# Antibody recognition of coenzyme F420H(2) oxidase

Target, from the coenzyme F420H(2) oxidase (FprA) of Methanobrevibacter arboriphilus: VTIVYDTMHYSTQKMAHEIAEGIMAEGYDVEMFFLHEDERSEIVKSILDSKAIAIGAPTINDEPYPSIGDLMYYLKGLRFERTGIKRKAVTFGSMGGKGGTPASLGKDLGEYGFDVVDTCEVYYVPDEEENKACFKLGQKLVEEAKKI

Starting antibody Fv: VH: QVQLVQSGAEVKKPGASVKVSCKASGYTFTHYYIHWVRQAPGQGLEWMGRINPSSGSTKYAPRLQDRVTMTRDTSTSTVYMELSSLRSEDTAVYYCARLSYYGTPFDYWGQGTTVTVSS VL: DVVMTQSPLSLPVTLGQPASISCKSSQSLVYSDGNTYLNWFQQRPGQSPRRLIYKVSNRDSGVPDRFSGSGSGTDFTLKISRVEAEDVGVYYCMQGTHFPYTFGQGTRLEIK

Numbering is sequential along each chain. H: and L: mark the binder's heavy and light chains, and target residues have no prefix.

The site included an acidic loop, where Glu37 and Asp38 formed salt bridges with H:Arg50. CDR-H2 also lay along the strand from Glu31 to Phe33, while CDR-H1 met a helix at His17 and Glu21. CDR-H3 rested on Tyr10, and CDR-L1 reached Met8, His36 and Tyr65. All structures and binding effects described here were computed, not measured.

## Candidate 1

Three mutations came together: H:threonine 28 to tryptophan, H:serine 55 to lysine and H:glycine 103 to histidine. The threonine had hydrogen-bonded to Glu21, the serine had rested against Glu31 and Phe33, and the glycine had grazed Met8 and Gln13.

The set was predicted to be highly detrimental to binding, and the starting design remained the running best. No reliable pose emerged, perhaps because larger side chains crowded the interface.

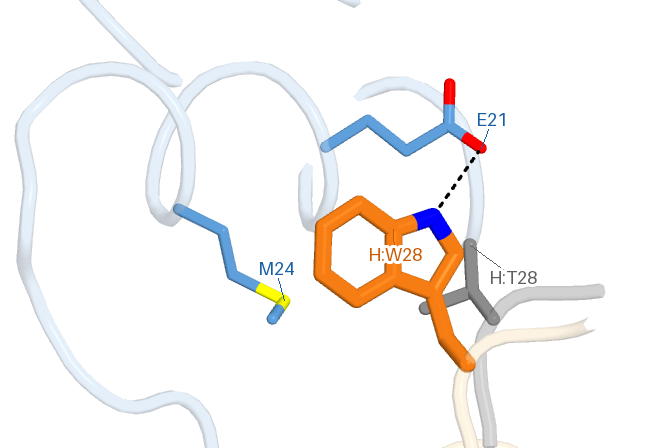
H:threonine 28 to tryptophan near Glu21 and Met24, with the old side chain gray, the new one orange and target residues blue. Each close-up shows one of several predicted models, with close polar atoms joined by dashes; the text goes by what most predictions agree on, which may be fewer bonds.

## Candidate 2

CDR-H3 received H:leucine 99 to valine, H:tyrosine 102 to tryptophan, H:threonine 104 to serine and H:proline 105 to glycine. The tyrosine had leaned on Tyr10 and the threonine had brushed Met8; the others lacked steady contacts.

This form was predicted to grip slightly more tightly and became the running best. H:Trp102 lay against Phe34, His36 and Glu37, hydrogen-bonding to the last, while L:Asn35 gained a bond to the Met8 backbone. A broad ring bearing a hydrogen-bond donor plausibly suited this aromatic and acidic patch, though its contribution was not isolated.

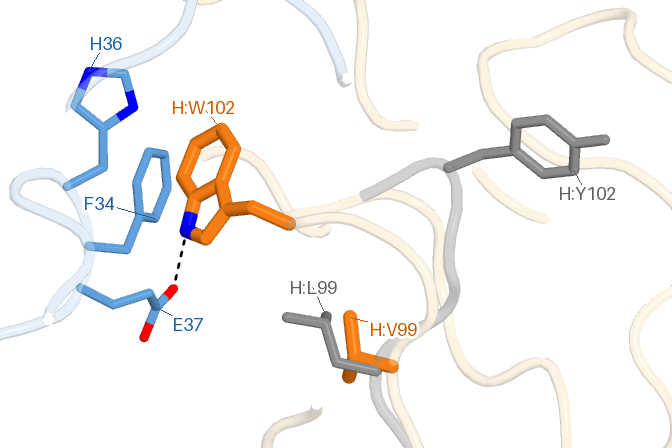
H:tyrosine 102 to tryptophan and H:leucine 99 to valine, with Phe34, His36 and Glu37, and the old binder overlaid on the new pose.

## Candidate 3

The single mutation, L:arginine 59 to leucine, replaced a CDR-L2 residue with no lasting target contact.

The binder was expected to attach with about equal firmness, and the mutation was set aside. Leucine did not engage the target either, which probably explained the indifference.

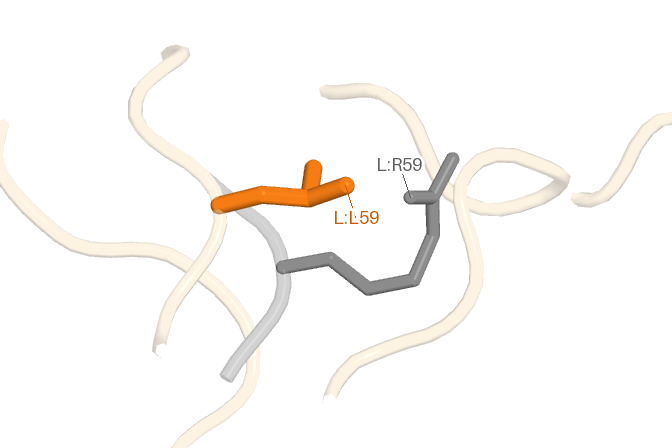
L:arginine 59 to leucine, with no target residue close enough to show.

## Candidate 4

H:serine 55 to glycine was paired with L:aspartate 33 to tyrosine. The serine had touched Glu31 and Phe33, and the aspartate, in CDR-L1, had touched Met8.

The pair was predicted to harm binding and was dropped. Glycine may have cost packing against the strand, but without a dependable pose the cause stayed uncertain.

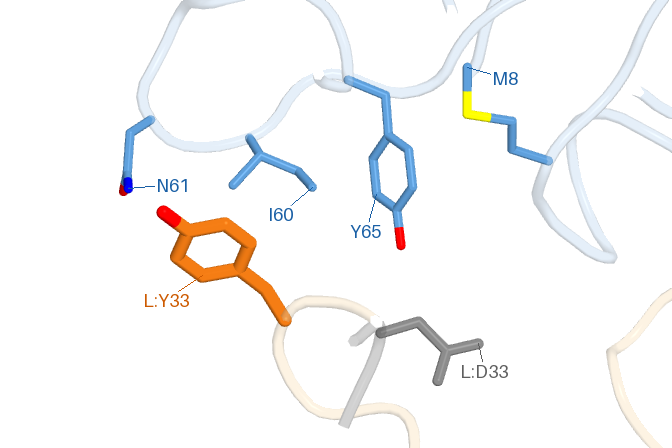
L:aspartate 33 to tyrosine near Met8, Ile60, Asn61 and Tyr65.

## Candidate 5

This candidate combined H:serine 100 to tyrosine, L:aspartate 33 to tyrosine and L:lysine 55 to glutamate. The serine had grazed Gln13, the aspartate had met Met8, and the lysine had no steady partner.

Its modelled grip was about as tight, so the running best stood. L:Tyr33 spread across Asp6, Thr7, Met8, His36 and Tyr65, while H:Tyr100 reached Tyr10. These added contacts brought no evident benefit.

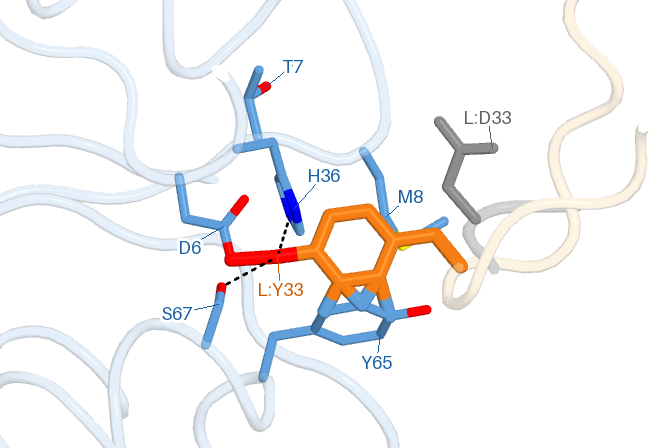
L:aspartate 33 to tyrosine among Asp6, Thr7, Met8, His36, Tyr65 and Ser67.

## Candidate 6

The mutations were H:valine 99 to glycine, H:serine 100 to tyrosine and H:tryptophan 102 to tyrosine. The valine had lacked steady contact, the serine had skimmed Gln13, and the tryptophan had covered Phe34, His36 and Glu37.

Carrying these, the binder was predicted to attach far less firmly, and they were discarded. It could not be placed reliably. Losing the indole ring or loosening CDR-H3 with glycine may have been responsible.

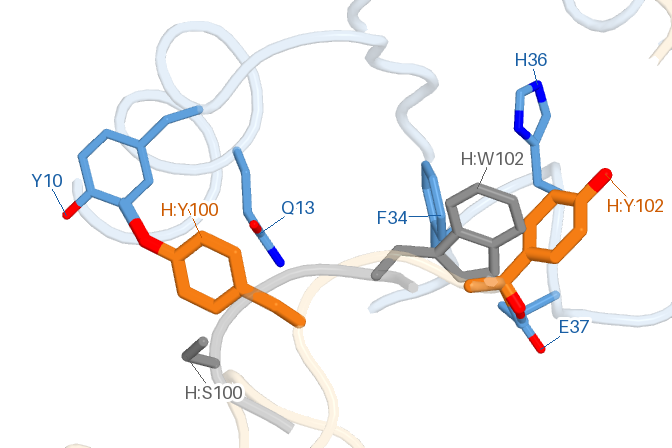
H:tryptophan 102 to tyrosine and H:serine 100 to tyrosine, with Tyr10, Gln13, Phe34, His36 and Glu37.

## Candidate 7

H:serine 55 to glycine, H:serine 100 to tyrosine and L:aspartate 33 to tyrosine returned alongside L:phenylalanine 99 to arginine. The first three positions had touched Glu31 and Phe33, Gln13, and Met8, respectively. The phenylalanine, in CDR-L3, had no steady partner.

The combination was predicted to benefit binding and became the running best. L:Arg99 formed a salt bridge with Glu37, as did H:Lys59 with Glu39. L:Tyr33 hydrogen-bonded to Asp6 and the H:Tyr100 backbone to Gln13, while H:Gly55 only brushed Glu31. Extra positive charge beside the acidic loop was a plausible reason, although the arginine was never tested alone.

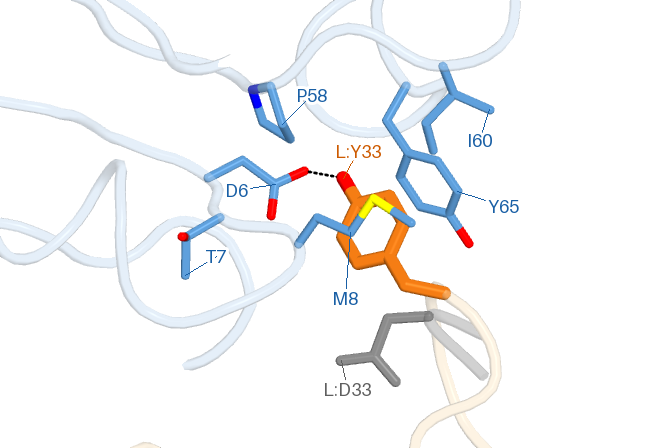
L:aspartate 33 to tyrosine among Asp6, Thr7, Met8, Pro58, Ile60 and Tyr65.

## Candidate 8

H:histidine 31 to leucine accompanied H:asparagine 52 to histidine and H:serine 54 to phenylalanine. The original histidine had hydrogen-bonded to His17 and Glu21, the asparagine to Asp38 and the Met32 backbone, and the serine to the backbones of Val30 and Met32.

This form was computed to grip far less tightly and was rejected. No trustworthy pose was found. Bulkier or nonpolar replacements probably disrupted the hydrogen bonds to helix and strand.

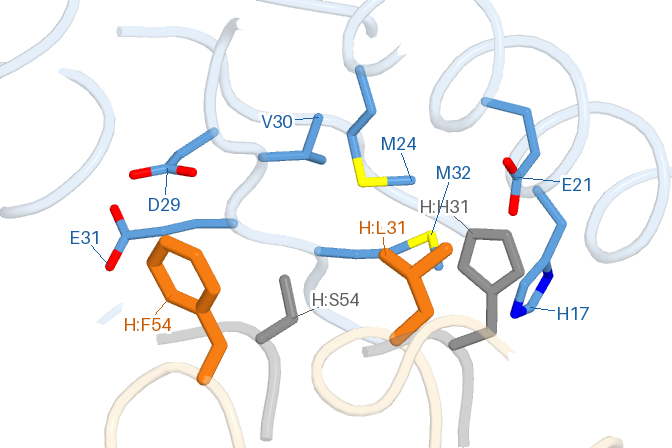
H:histidine 31 to leucine and H:serine 54 to phenylalanine, with His17, Glu21, Val30, Glu31 and Met32.

## Candidate 9

H:glycine 55 to serine joined L:lysine 55 to glutamate and L:arginine 59 to leucine. The glycine had grazed Glu31 and the lysine His9; the arginine had no lasting contact.

The binder was expected to attach more firmly, and all three mutations entered the running best. H:Ser55 again rested against Glu31 and Phe33, L:Glu55 brushed Tyr10, and L:Leu59 found no partner. Restored strand packing may have helped, but the light-chain mutations could also have contributed.

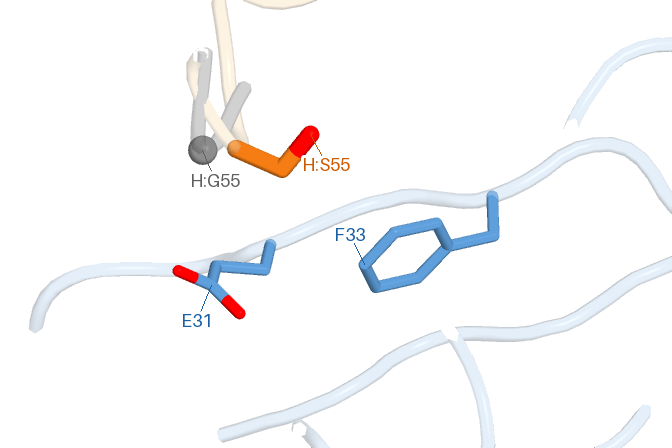
H:glycine 55 to serine beside Glu31 and Phe33.

## Candidate 10

The mutations were H:tyrosine 32 to tryptophan, H:valine 99 to isoleucine and L:asparagine 35 to lysine. The tyrosine had leaned on His17, the valine had no steady partner, and the asparagine had bonded to the Met8 backbone.

The set was predicted to be slightly detrimental and was not kept. H:Trp32 touched Tyr10 and His17, and L:Lys35 bonded to His9, but H:Tyr101 lost its hold on His9 and Tyr10. The new contacts may simply have displaced existing ones.

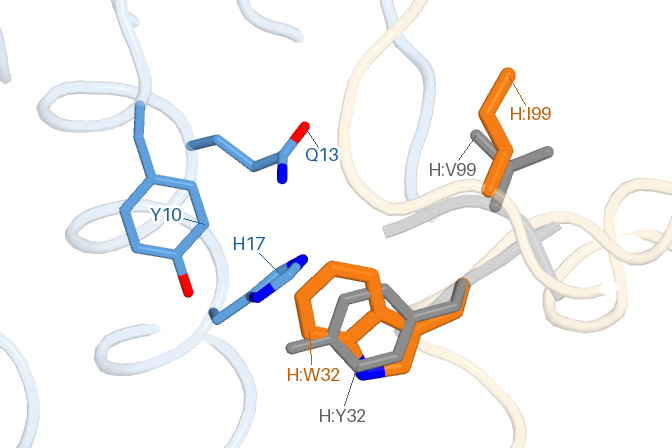
H:tyrosine 32 to tryptophan and H:valine 99 to isoleucine, with Tyr10, Gln13 and His17.

## Candidate 11

H:lysine 59 to arginine came with H:valine 99 to leucine. Only the lysine had engaged the target, pairing with Glu39 and bonding to the Glu37 backbone.

The predicted grip was essentially unchanged, and neither mutation was retained. Arginine kept both interactions, suggesting that either positive side chain served, while leucine made no steady contact.

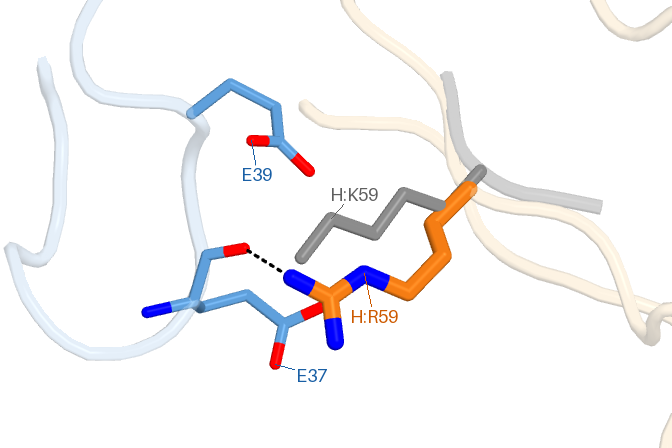
H:lysine 59 to arginine beside Glu37 and Glu39.

## Candidate 12

H:serine 55 to threonine was combined with H:valine 99 to isoleucine. Only the serine had steady contacts, with Glu31 and Phe33.

The binder was predicted to attach far less firmly, and the pair was dropped. Threonine kept the same partners, but H:Tyr33, H:Arg50 and H:Ser54 lost packing against Asp38, Glu37 and Glu31, respectively, while packing on the helix grew. A branched side chain may have shifted the binder, though the contacts did not explain so large an effect.

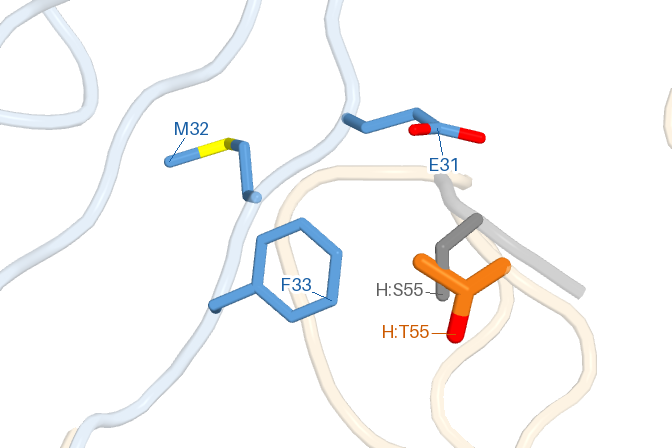
H:serine 55 to threonine beside Glu31, Met32 and Phe33.

## Candidate 13

The mutations were H:tyrosine 101 to isoleucine and L:tyrosine 33 to serine. The former tyrosine had contacted Thr7 through Tyr10; the latter had touched Asp6, Thr7, Met8, His36 and Tyr65.

The pair was predicted to be roughly neutral and was not adopted. H:Ile101 retained only Tyr10, and L:Ser33 only Met8. New contacts, including H:Trp102 and L:Tyr31 against Met8, may have compensated.

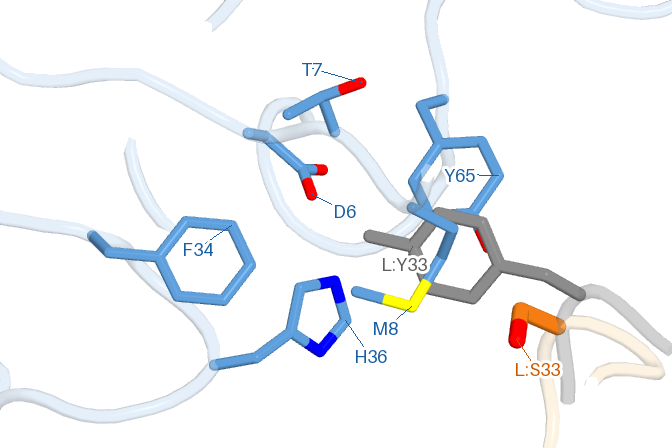
L:tyrosine 33 to serine, with Asp6, Thr7, Met8, Phe34, His36 and Tyr65.

## Candidate 14

H:valine 99 to isoleucine was paired with L:asparagine 35 to lysine. The valine had lacked steady contact, and the asparagine had bonded to the Met8 backbone.

This form was modelled to grip about as tightly, leaving the running best in place. Lysine bonded to His9 instead, apparently an even trade. Candidate 10 differed only by H:Trp32, which implicated that residue in its slight decline.

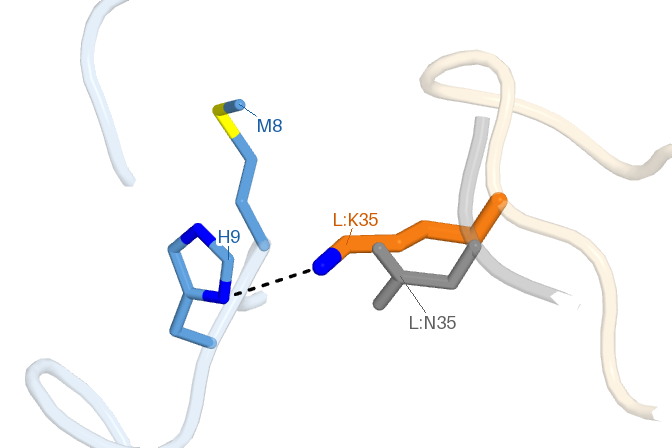
L:asparagine 35 to lysine beside Met8 and His9.

## What the target wanted

Candidate 9 was the overall best, predicted to bind far better than the start, with moderate confidence in its modelled interface.

Final sequence: VH: QVQLVQSGAEVKKPGASVKVSCKASGYTFTHYYIHWVRQAPGQGLEWMGRINPSSGSTKYAPRLQDRVTMTRDTSTSTVYMELSSLRSEDTAVYYCARVYYWGSGFDYWGQGTTVTVSS VL: DVVMTQSPLSLPVTLGQPASISCKSSQSLVYSYGNTYLNWFQQRPGQSPRRLIYEVSNLDSGVPDRFSGSGSGTDFTLKISRVEAEDVGVYYCMQGTHRPYTFGQGTRLEIK

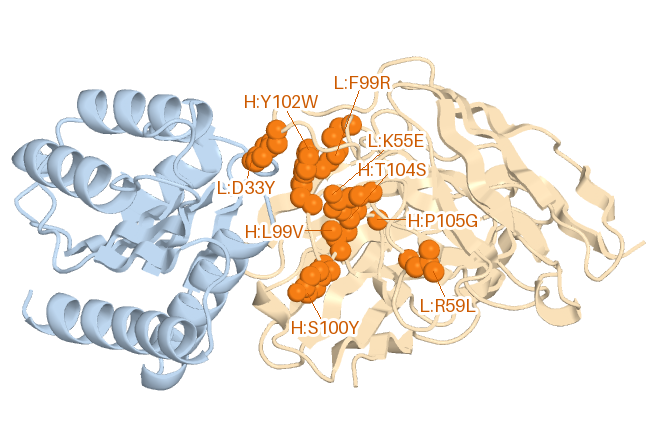
The whole final complex, with the target pale blue, the binder pale orange and side chains that differ from the start as orange spheres.

The predictions favored positive side chains facing Glu37, Asp38 and Glu39, supplied by H:Arg50, L:Arg99 and lysine or arginine at H:59, with the broad ring of H:Trp102 over Phe34 and His36. They favored compact polar residues along the strand (H:Asn52, H:Ser54 and H:Ser55) and hydrogen-bonding partners for Glu21 (H:Thr28 and H:His31). Most of these preferences were inferred from grouped mutations.

H:Tyr101 and L:Tyr33 were replaceable together despite their extensive contacts. The predictions disfavored combinations that put bulky or branched residues against the strand, enlarged H:Thr28 or H:Tyr32, or removed H:Trp102 while adding glycine to its loop.